# Substitutions in a minibinder against a Desulfitibacter cupin

The target was a cupin type-2 domain-containing protein from Desulfitibacter, possibly a single domain of it: MVKTVDIKNVEWRPHPNPKCVKTYLKPLLTPADDPNLRTALMKIEPGGIIPAHTHETLEFFYFLEGEGIMTKGKVEEKAVPGQGVNVPLGITHGLKNETLYDLVFLSCFAPGNK

The starting design was a 93-residue minibinder: SKDEEYYEVLMGLAERLEREARGKGVDPAFFDRLKRAIRRARRERRPRRALRAVARRAMRELEEIIRTSGPRTARAAERVLLGLEDFLTFAFS

Backbone model:
């Protein structure tokens, strides 16, 4: 089914994982639309964090507004608008916003083996 | 462990959704049943699979609640349903 999502018509919802602080999402593609891809626009407010973690999905992030610090394995890198970052299966990653401005990014997740 | 992390996230979410739905018409017994099911699923042979199944079953119950309730209760039930859908889609991303 072809669909258009206008993010002005989608509400920010708190991230469902309570360990993610001051983090919100707007779903774009979900399994109801396409079983192979999940996407959301995400926002981390000043002081917010997605703690470092691993999981069983492939991930790609594209940064749109603001700046943050991304953990990639054992290193930290500055996240800035225009960067696209992939996260292979099993790689520890996290993201934090120590700035005074919202960090906004597109998140894409591909279902791997469970 | 990853199994324990899934349990903690879903239980924490259920507690948040219960608080947000308080006084808005969704029967408190729904949340009691949901939390009991989460605790049982924690002890299953394949806990992450069982926890996801609990979330999906709760969503089907909420769909029925939405269809059979007045507008205030239906809106509250829809918010709970969307929270569970977000868990299944995005919680470990």

The site combined a proline-rich target loop, from Arg13 to Lys19, with a largely hydrophobic patch on the neighbouring strands. The binder laid helix 1 along the loop, while the end of helix 4 and the tail after it reached the strands. Salt bridges joined binder Glu8, Arg48 and Asp86 to target Lys19, Glu56 and Arg13, respectively.

All structures and effects described here came from computed predictions, not from measurements. Each mutant was compared with its parent, the best design up to that point.

## Helix 1 and the end of helix 4

The first substitution, E5F, replaced a helix 1 glutamate that only grazed target Lys19. Predicted binding was weaker. The phenylalanine packed against Lys19, but an acid may have suited the surroundings of that positive charge better than a ring did.

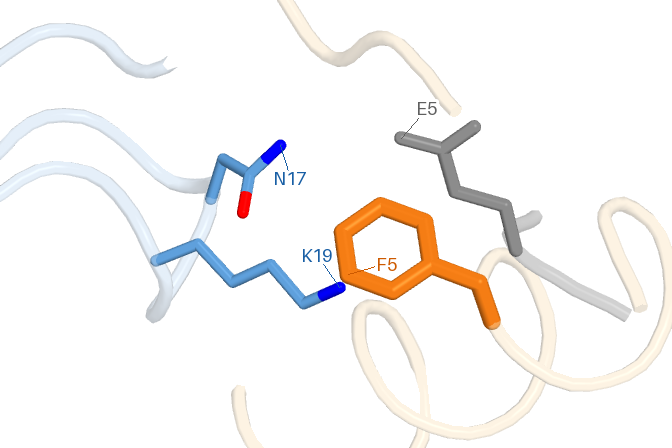
E5F beside target Asn17 and Lys19, with the old side chain in gray, the new one in orange and target residues in blue. Only one of the repeated predictions is pictured each time, with dashes for its possible hydrogen bonds; some don't hold up in repeat predictions, and the text doesn't count them.

In helix 4, L82D changed a leucine that rested against target Arg13. The substitution was predicted to be neutral and was not kept. The aspartate held the contact and added a salt bridge, whose benefit was perhaps offset by the cost of drawing both charges away from water.

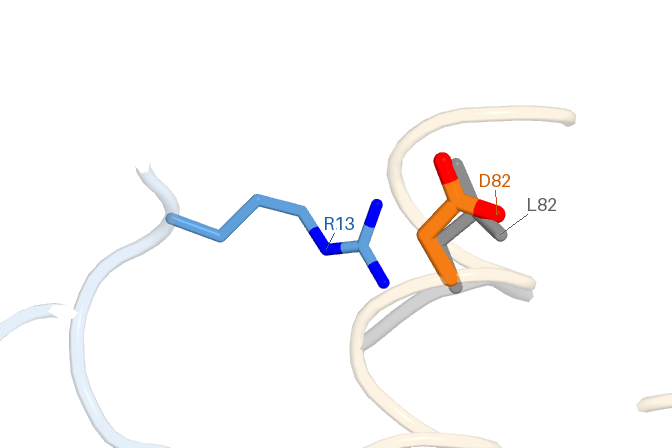
L82D next to target Arg13.

V9F enlarged a helix 1 valine that packed against target Asn17 and Pro18. The mutant had lower predicted affinity. Its ring touched both residues and also reached Lys19, but binder Leu13 came away from target Pro16, suggesting that the bulk disturbed the seating of the helix.

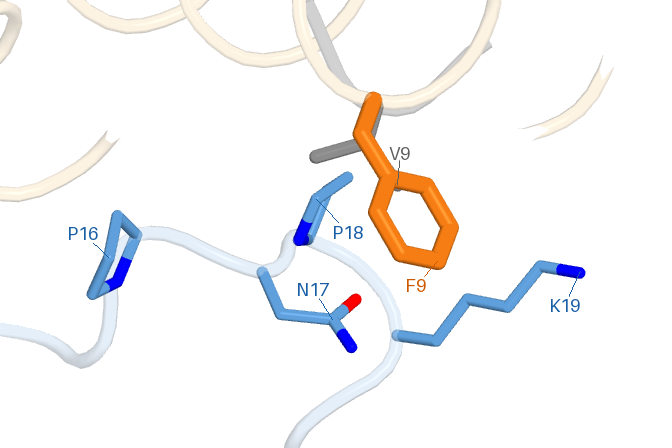
V9F along the target loop from Pro16 to Lys19.

At the end of helix 4, T89S removed a methyl group from a threonine in contact with target Pro31 and Arg38. Predicted binding was essentially unchanged, and the parent stayed. Serine still touched Pro31 and its backbone hydrogen-bonded to Arg38, so the methyl appeared dispensable.

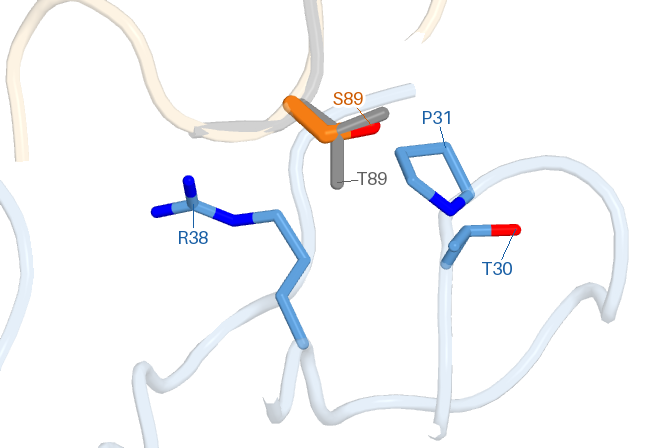
T89S with target Thr30, Pro31 and Arg38.

D86Y/T89W/F90N/S93H altered helix 4 and the tail together. In the parent, Asp86 paired with target Arg13 and touched Pro16, while binder Thr89 met target Pro31 and Arg38. Binder Phe90 lay among target Leu25, Pro27, Thr39, Ala40 and Phe109, the last of which also touched binder Ser93. Predicted binding was far weaker, and the mutant could not be placed reliably on the target. Losing both a salt bridge and a well-packed ring was a plausible cause, though no single substitution could be blamed.

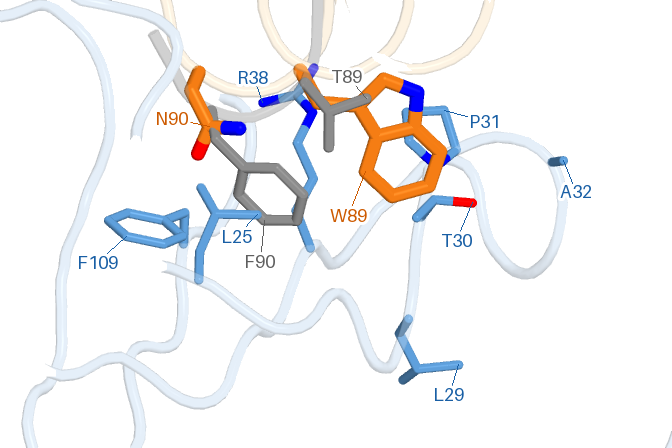
T89W and F90N, laid onto the parent's pose, near target Leu25, Pro31, Arg38 and Phe109.

D86E lengthened the binder's aspartate by one methylene, at its contact with target Arg13 and Pro16. This was predicted to be deleterious. Glutamate preserved the salt bridge but packed against target Arg13 and Leu25 instead of Pro16. Binder Arg79 came close to the like charge of target Arg13, and binder Arg48 and Thr89 lost their contacts with target Glu56 and Pro31, respectively. The longer acid probably shifted the binder's position.

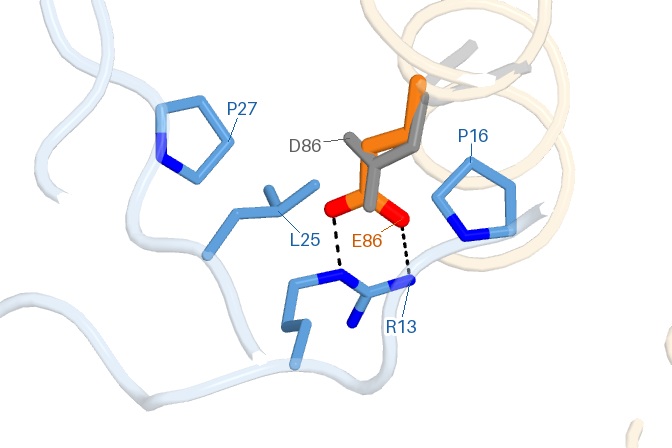
D86E among target Arg13, Pro16, Leu25 and Pro27.

D86Q put an uncharged amide in place of the same partner of target Arg13. Predicted affinity was much lower, with no dependable bound arrangement. Since glutamine and glutamate are similar in size, the two mutants suggested that charge mattered greatly here, and that the shorter reach of aspartate helped too.

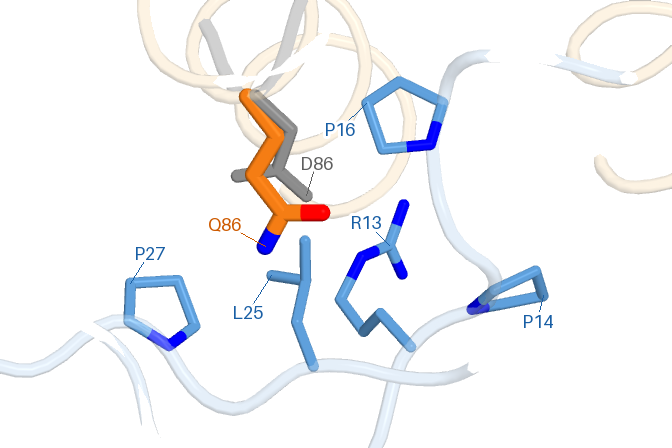
D86Q with target Arg13, Pro14, Pro16, Leu25 and Pro27.

T89F introduced a ring where the binder's threonine met target Pro31 and Arg38. Predicted affinity stayed about level, and the substitution was not adopted. Phenylalanine lay against target Thr30 and Pro31 and made the same backbone hydrogen bond to Arg38 as serine had. The position seemed to tolerate very different sizes.

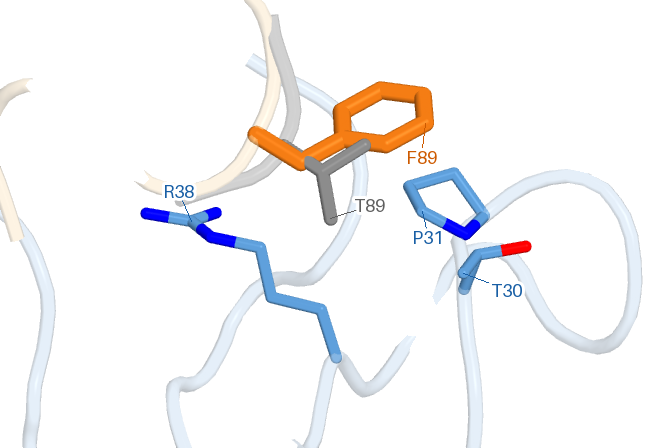
T89F beside target Thr30, Pro31 and Arg38.

## The tail and the faces around the proline-rich loop

E5D/V9L/F87W/F92N changed binder Val9, which packed against target Asn17 and Pro18, along with three peripheral residues. Of these, Glu5 skimmed target Lys19, Phe87 target Pro16, and Phe92 target His55 and Thr57. The combination weakened predicted binding. Binder Leu9 contacted target Pro18 and Lys19, and the backbone of binder Asn92 hydrogen-bonded to target His55. The new Asp5 had no lasting contact, Trp87 remained marginal, and binder Arg16 left target Pro14. The individual effects could not be separated.

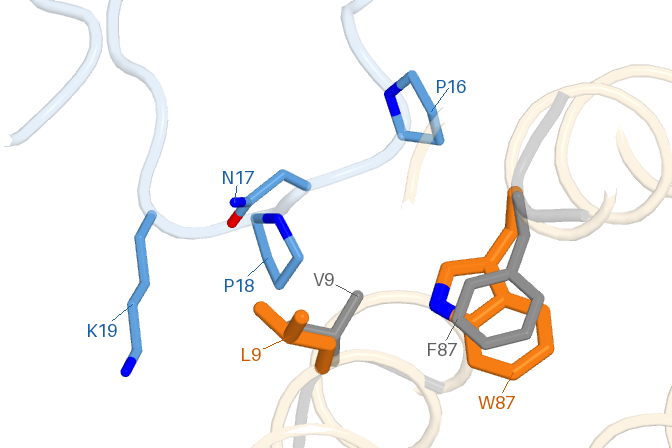
V9L and F87W with target Pro16, Asn17, Pro18 and Lys19.

In the tail, A91G deleted a methyl group that sat against target Pro16. Predicted binding was stronger, and this mutant replaced the starting design as the parent. Glycine only brushed target His15, Pro16 and Asn17, but binder Phe90 gained packing against target Arg38, while binder Arg16 lost its contact with target Pro14. A change in backbone preferences may have let the tail settle more favorably.

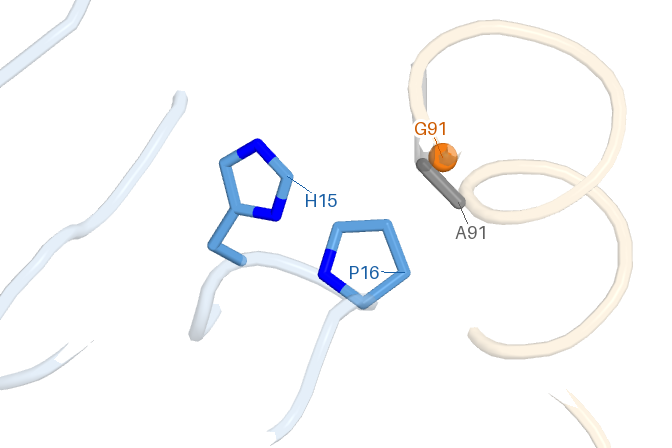
A91G next to target His15 and Pro16.

G83F added a large side chain to helix 4, where glycine had made only slight contact with target Pro16. It was predicted to be strongly deleterious. The ring packed against target Arg13 and Pro14, but helix 1 lost the links from binder Glu8, Leu13 and Arg16 to target Lys19, Pro16 and the His15 backbone, respectively. The ring probably acted as a wedge between binder and loop.

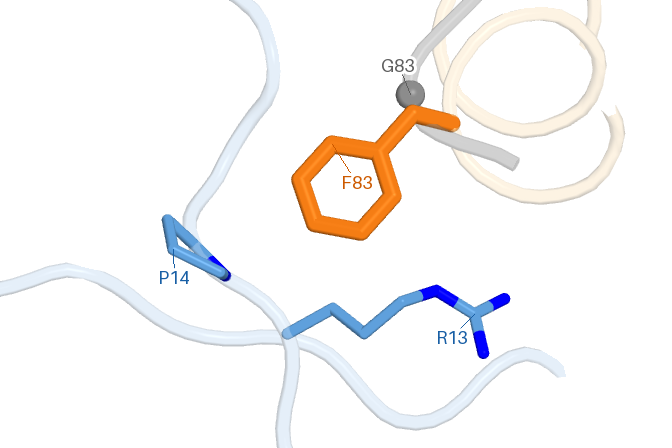
G83F with target Arg13 and Pro14.

L88M exchanged a helix 4 leucine that had no consistent contact with the target. The predicted effect was neutral, and leucine was retained. Methionine did not engage the target either, as might be expected of a conservative exchange away from the interface.

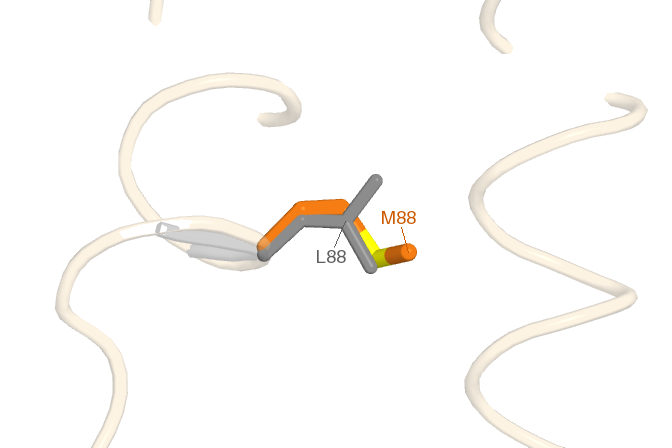
L88M, with no target residue near enough to be drawn.

R16I/F90N/F92H/S93N combined a helix 1 substitution with three in the tail. Binder Arg16 had hydrogen-bonded to the backbone of target His15, and binder Phe90 had filled the hydrophobic patch. Further along the tail, Phe92 lightly touched target His55 and Ser93 rested on target Phe109. Predicted affinity fell steeply, and no trustworthy pose emerged. This was the second such result for a mutant containing F90N, which pointed to the ring's importance without isolating it.

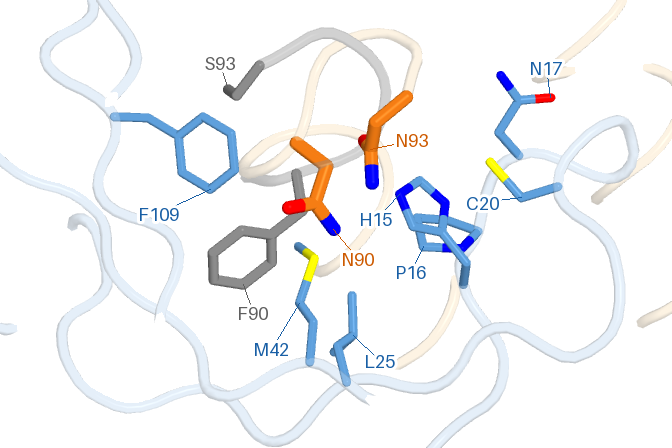
F90N and S93N, laid onto the parent's pose, near target His15, Pro16, Leu25, Met42 and Phe109.

## The middle of helix 1

L13W enlarged the binder leucine that packed against target Pro16. Predicted binding was weaker than the parent's. Tryptophan covered target Pro14 as well as Pro16, and binder Val9 and Arg16 gained packing on the loop. However, the salt bridge to target Lys19 passed from binder Glu8 to Glu5, binder Arg16 lost its hydrogen bond, and binder Arg48 parted from target Glu56. Accommodating the indole seemed to cost more in polar contacts than it returned in packing.

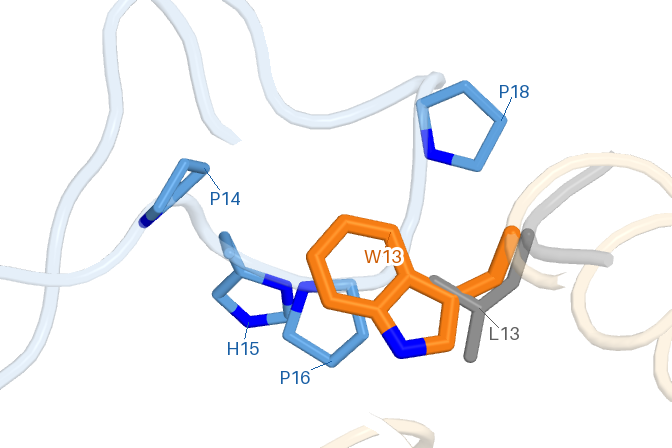
L13W against target Pro14, His15, Pro16 and Pro18.

G12L gave a side chain to the adjacent binder glycine, which scarcely reached target Pro18. The substitution was predicted to be beneficial and was carried forward with A91G. Leucine packed against target Pro18 and Lys19. Binder Val9 also gained target Lys19 and binder Leu13 gained target Pro18, although binder Thr89 lost target Thr30. Leucine probably filled an empty space beside the loop, and it may also have steadied the helix, which glycine tends to destabilize.

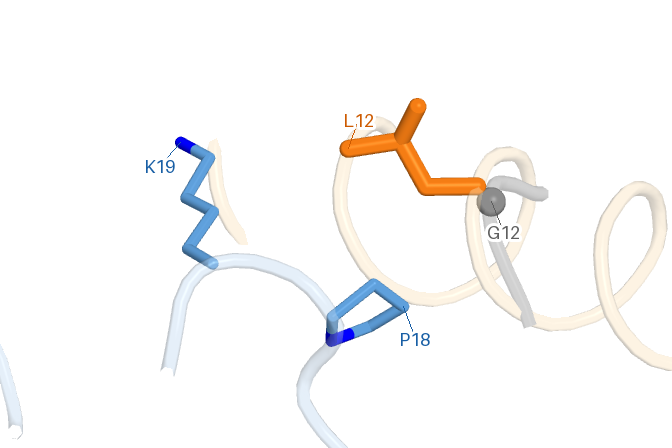
G12L beside target Pro18 and Lys19.

## Helix 3, the tail and the target's histidines

V9L/R52E/D86V/S93Y spanned the interface. In the parent, Val9 touched target Asn17 and Lys19, and Asp86 engaged target Arg13 and Pro16. Binder Arg52, in helix 3, made glancing contact with target Lys114, as did binder Ser93 with target His55 and Phe109. The mutant's predicted binding was far weaker, and its placement was too uncertain to assign contacts. Removing the Asp86 charge was a likely contributor, given the result for D86Q, but the other substitutions could have added to the loss.

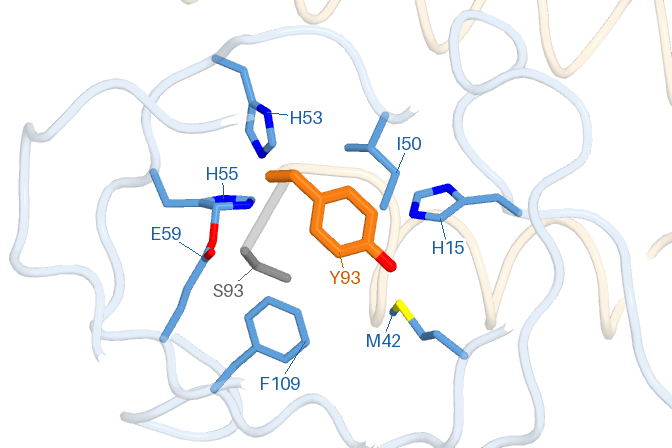
S93Y, laid onto the parent's pose, among target His15, Met42, His53, His55 and Phe109.

R52T/F87Y/T89I/G91P included one well-engaged binder residue, Thr89, which packed against target Pro31 and Arg38 and hydrogen-bonded to Arg38 through its backbone. The other contacts were faint: binder Arg52 with target Lys114, Phe87 with target Pro16, and Gly91 with target Pro16 and Asn17. Predicted affinity was higher, and all four substitutions entered the parent.

Binder Ile89 packed against target Thr30 and Pro31 and kept the backbone bond, while Thr52, Tyr87 and Pro91 made little or no contact. Binder Val9 lost target Lys19, but the tail gained: Phe92 packed against target His55, and Ser93 hydrogen-bonded to target His15 and touched Met42. Proline may have held the tail in a shape that glycine had merely allowed, although its share of the gain was not tested alone.

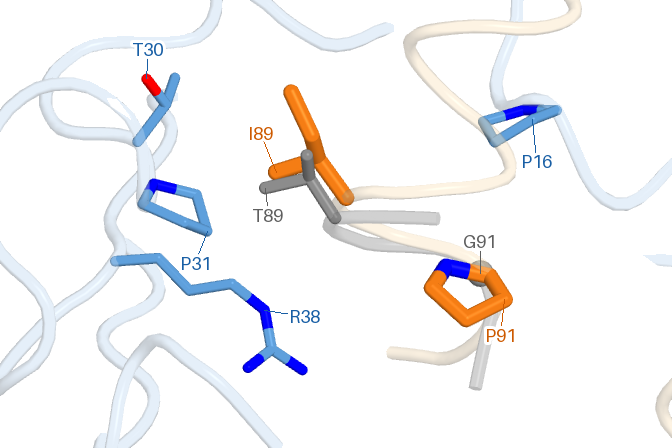
T89I and G91P with target Pro16, Thr30, Pro31 and Arg38.

S93Y, on its own, replaced the binder's terminal serine. Besides its contacts with target His15 and Met42, this serine hydrogen-bonded through its backbone to target His53 and His93. Predicted binding became much weaker. Tyrosine packed against target Ile50, His53 and His93, and new backbone bonds ran from it to target His55 and from binder Pro91 to target Asn17. Yet the serine's hydrogen bonds were gone, as was the packing of binder Phe92 on target His55. The ring was probably too large to preserve that polar network.

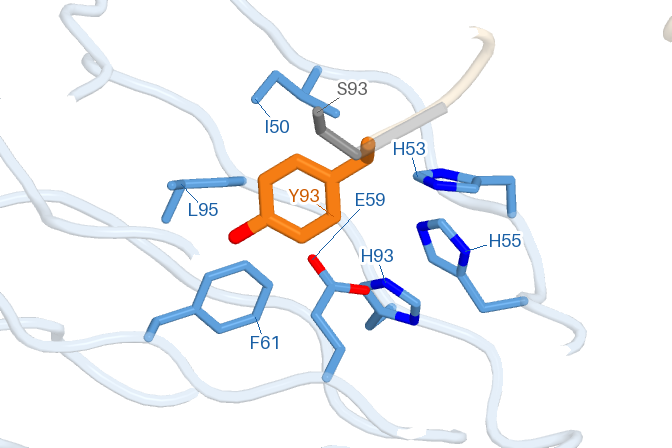
S93Y among target Ile50, His53, His55 and His93.

## The whole interface

The best design carried G12L/R52T/F87Y/T89I/A91P relative to the start, with a confidently modelled interface and far stronger predicted binding: SKDEEYYEVLMLLAERLEREARGKGVDPAFFDRLKRAIRRARRERRPRRALTAVARRAMRELEEIIRTSGPRTARAAERVLLGLEDYLIFPFS

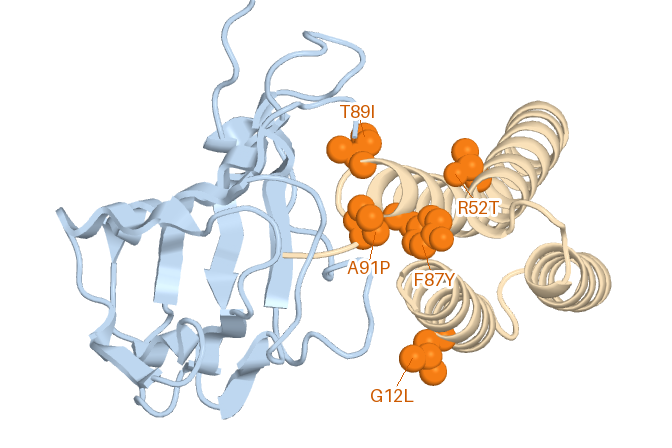
The final complex, with the target in pale blue, the binder in pale orange and the side chains that differ from the start as orange spheres.

Along the target's proline-rich loop, the predictions favored aliphatic binder side chains of moderate size: Val9, Leu12 and Leu13. These were flanked by binder Glu8, paired with target Lys19, and binder Arg16, bonded to the loop's backbone. Position 86 called for a short acid facing target Arg13, and binder Arg48 supplied a further salt bridge to target Glu56.

In the binder's tail, the predictions favored keeping the Phe90 ring on the hydrophobic strands, having glycine or, in combination, proline at 91, and placing a small polar Ser93 among the target's histidines. Binder positions 82, 88 and 89 were more permissive. The changes to avoid were aromatic bulk at binder positions 5, 9, 13, 83 and 93, a longer or uncharged residue at 86, and probably a small polar residue at 90. Added packing tended to raise predicted affinity only where the existing salt bridges and hydrogen bonds survived.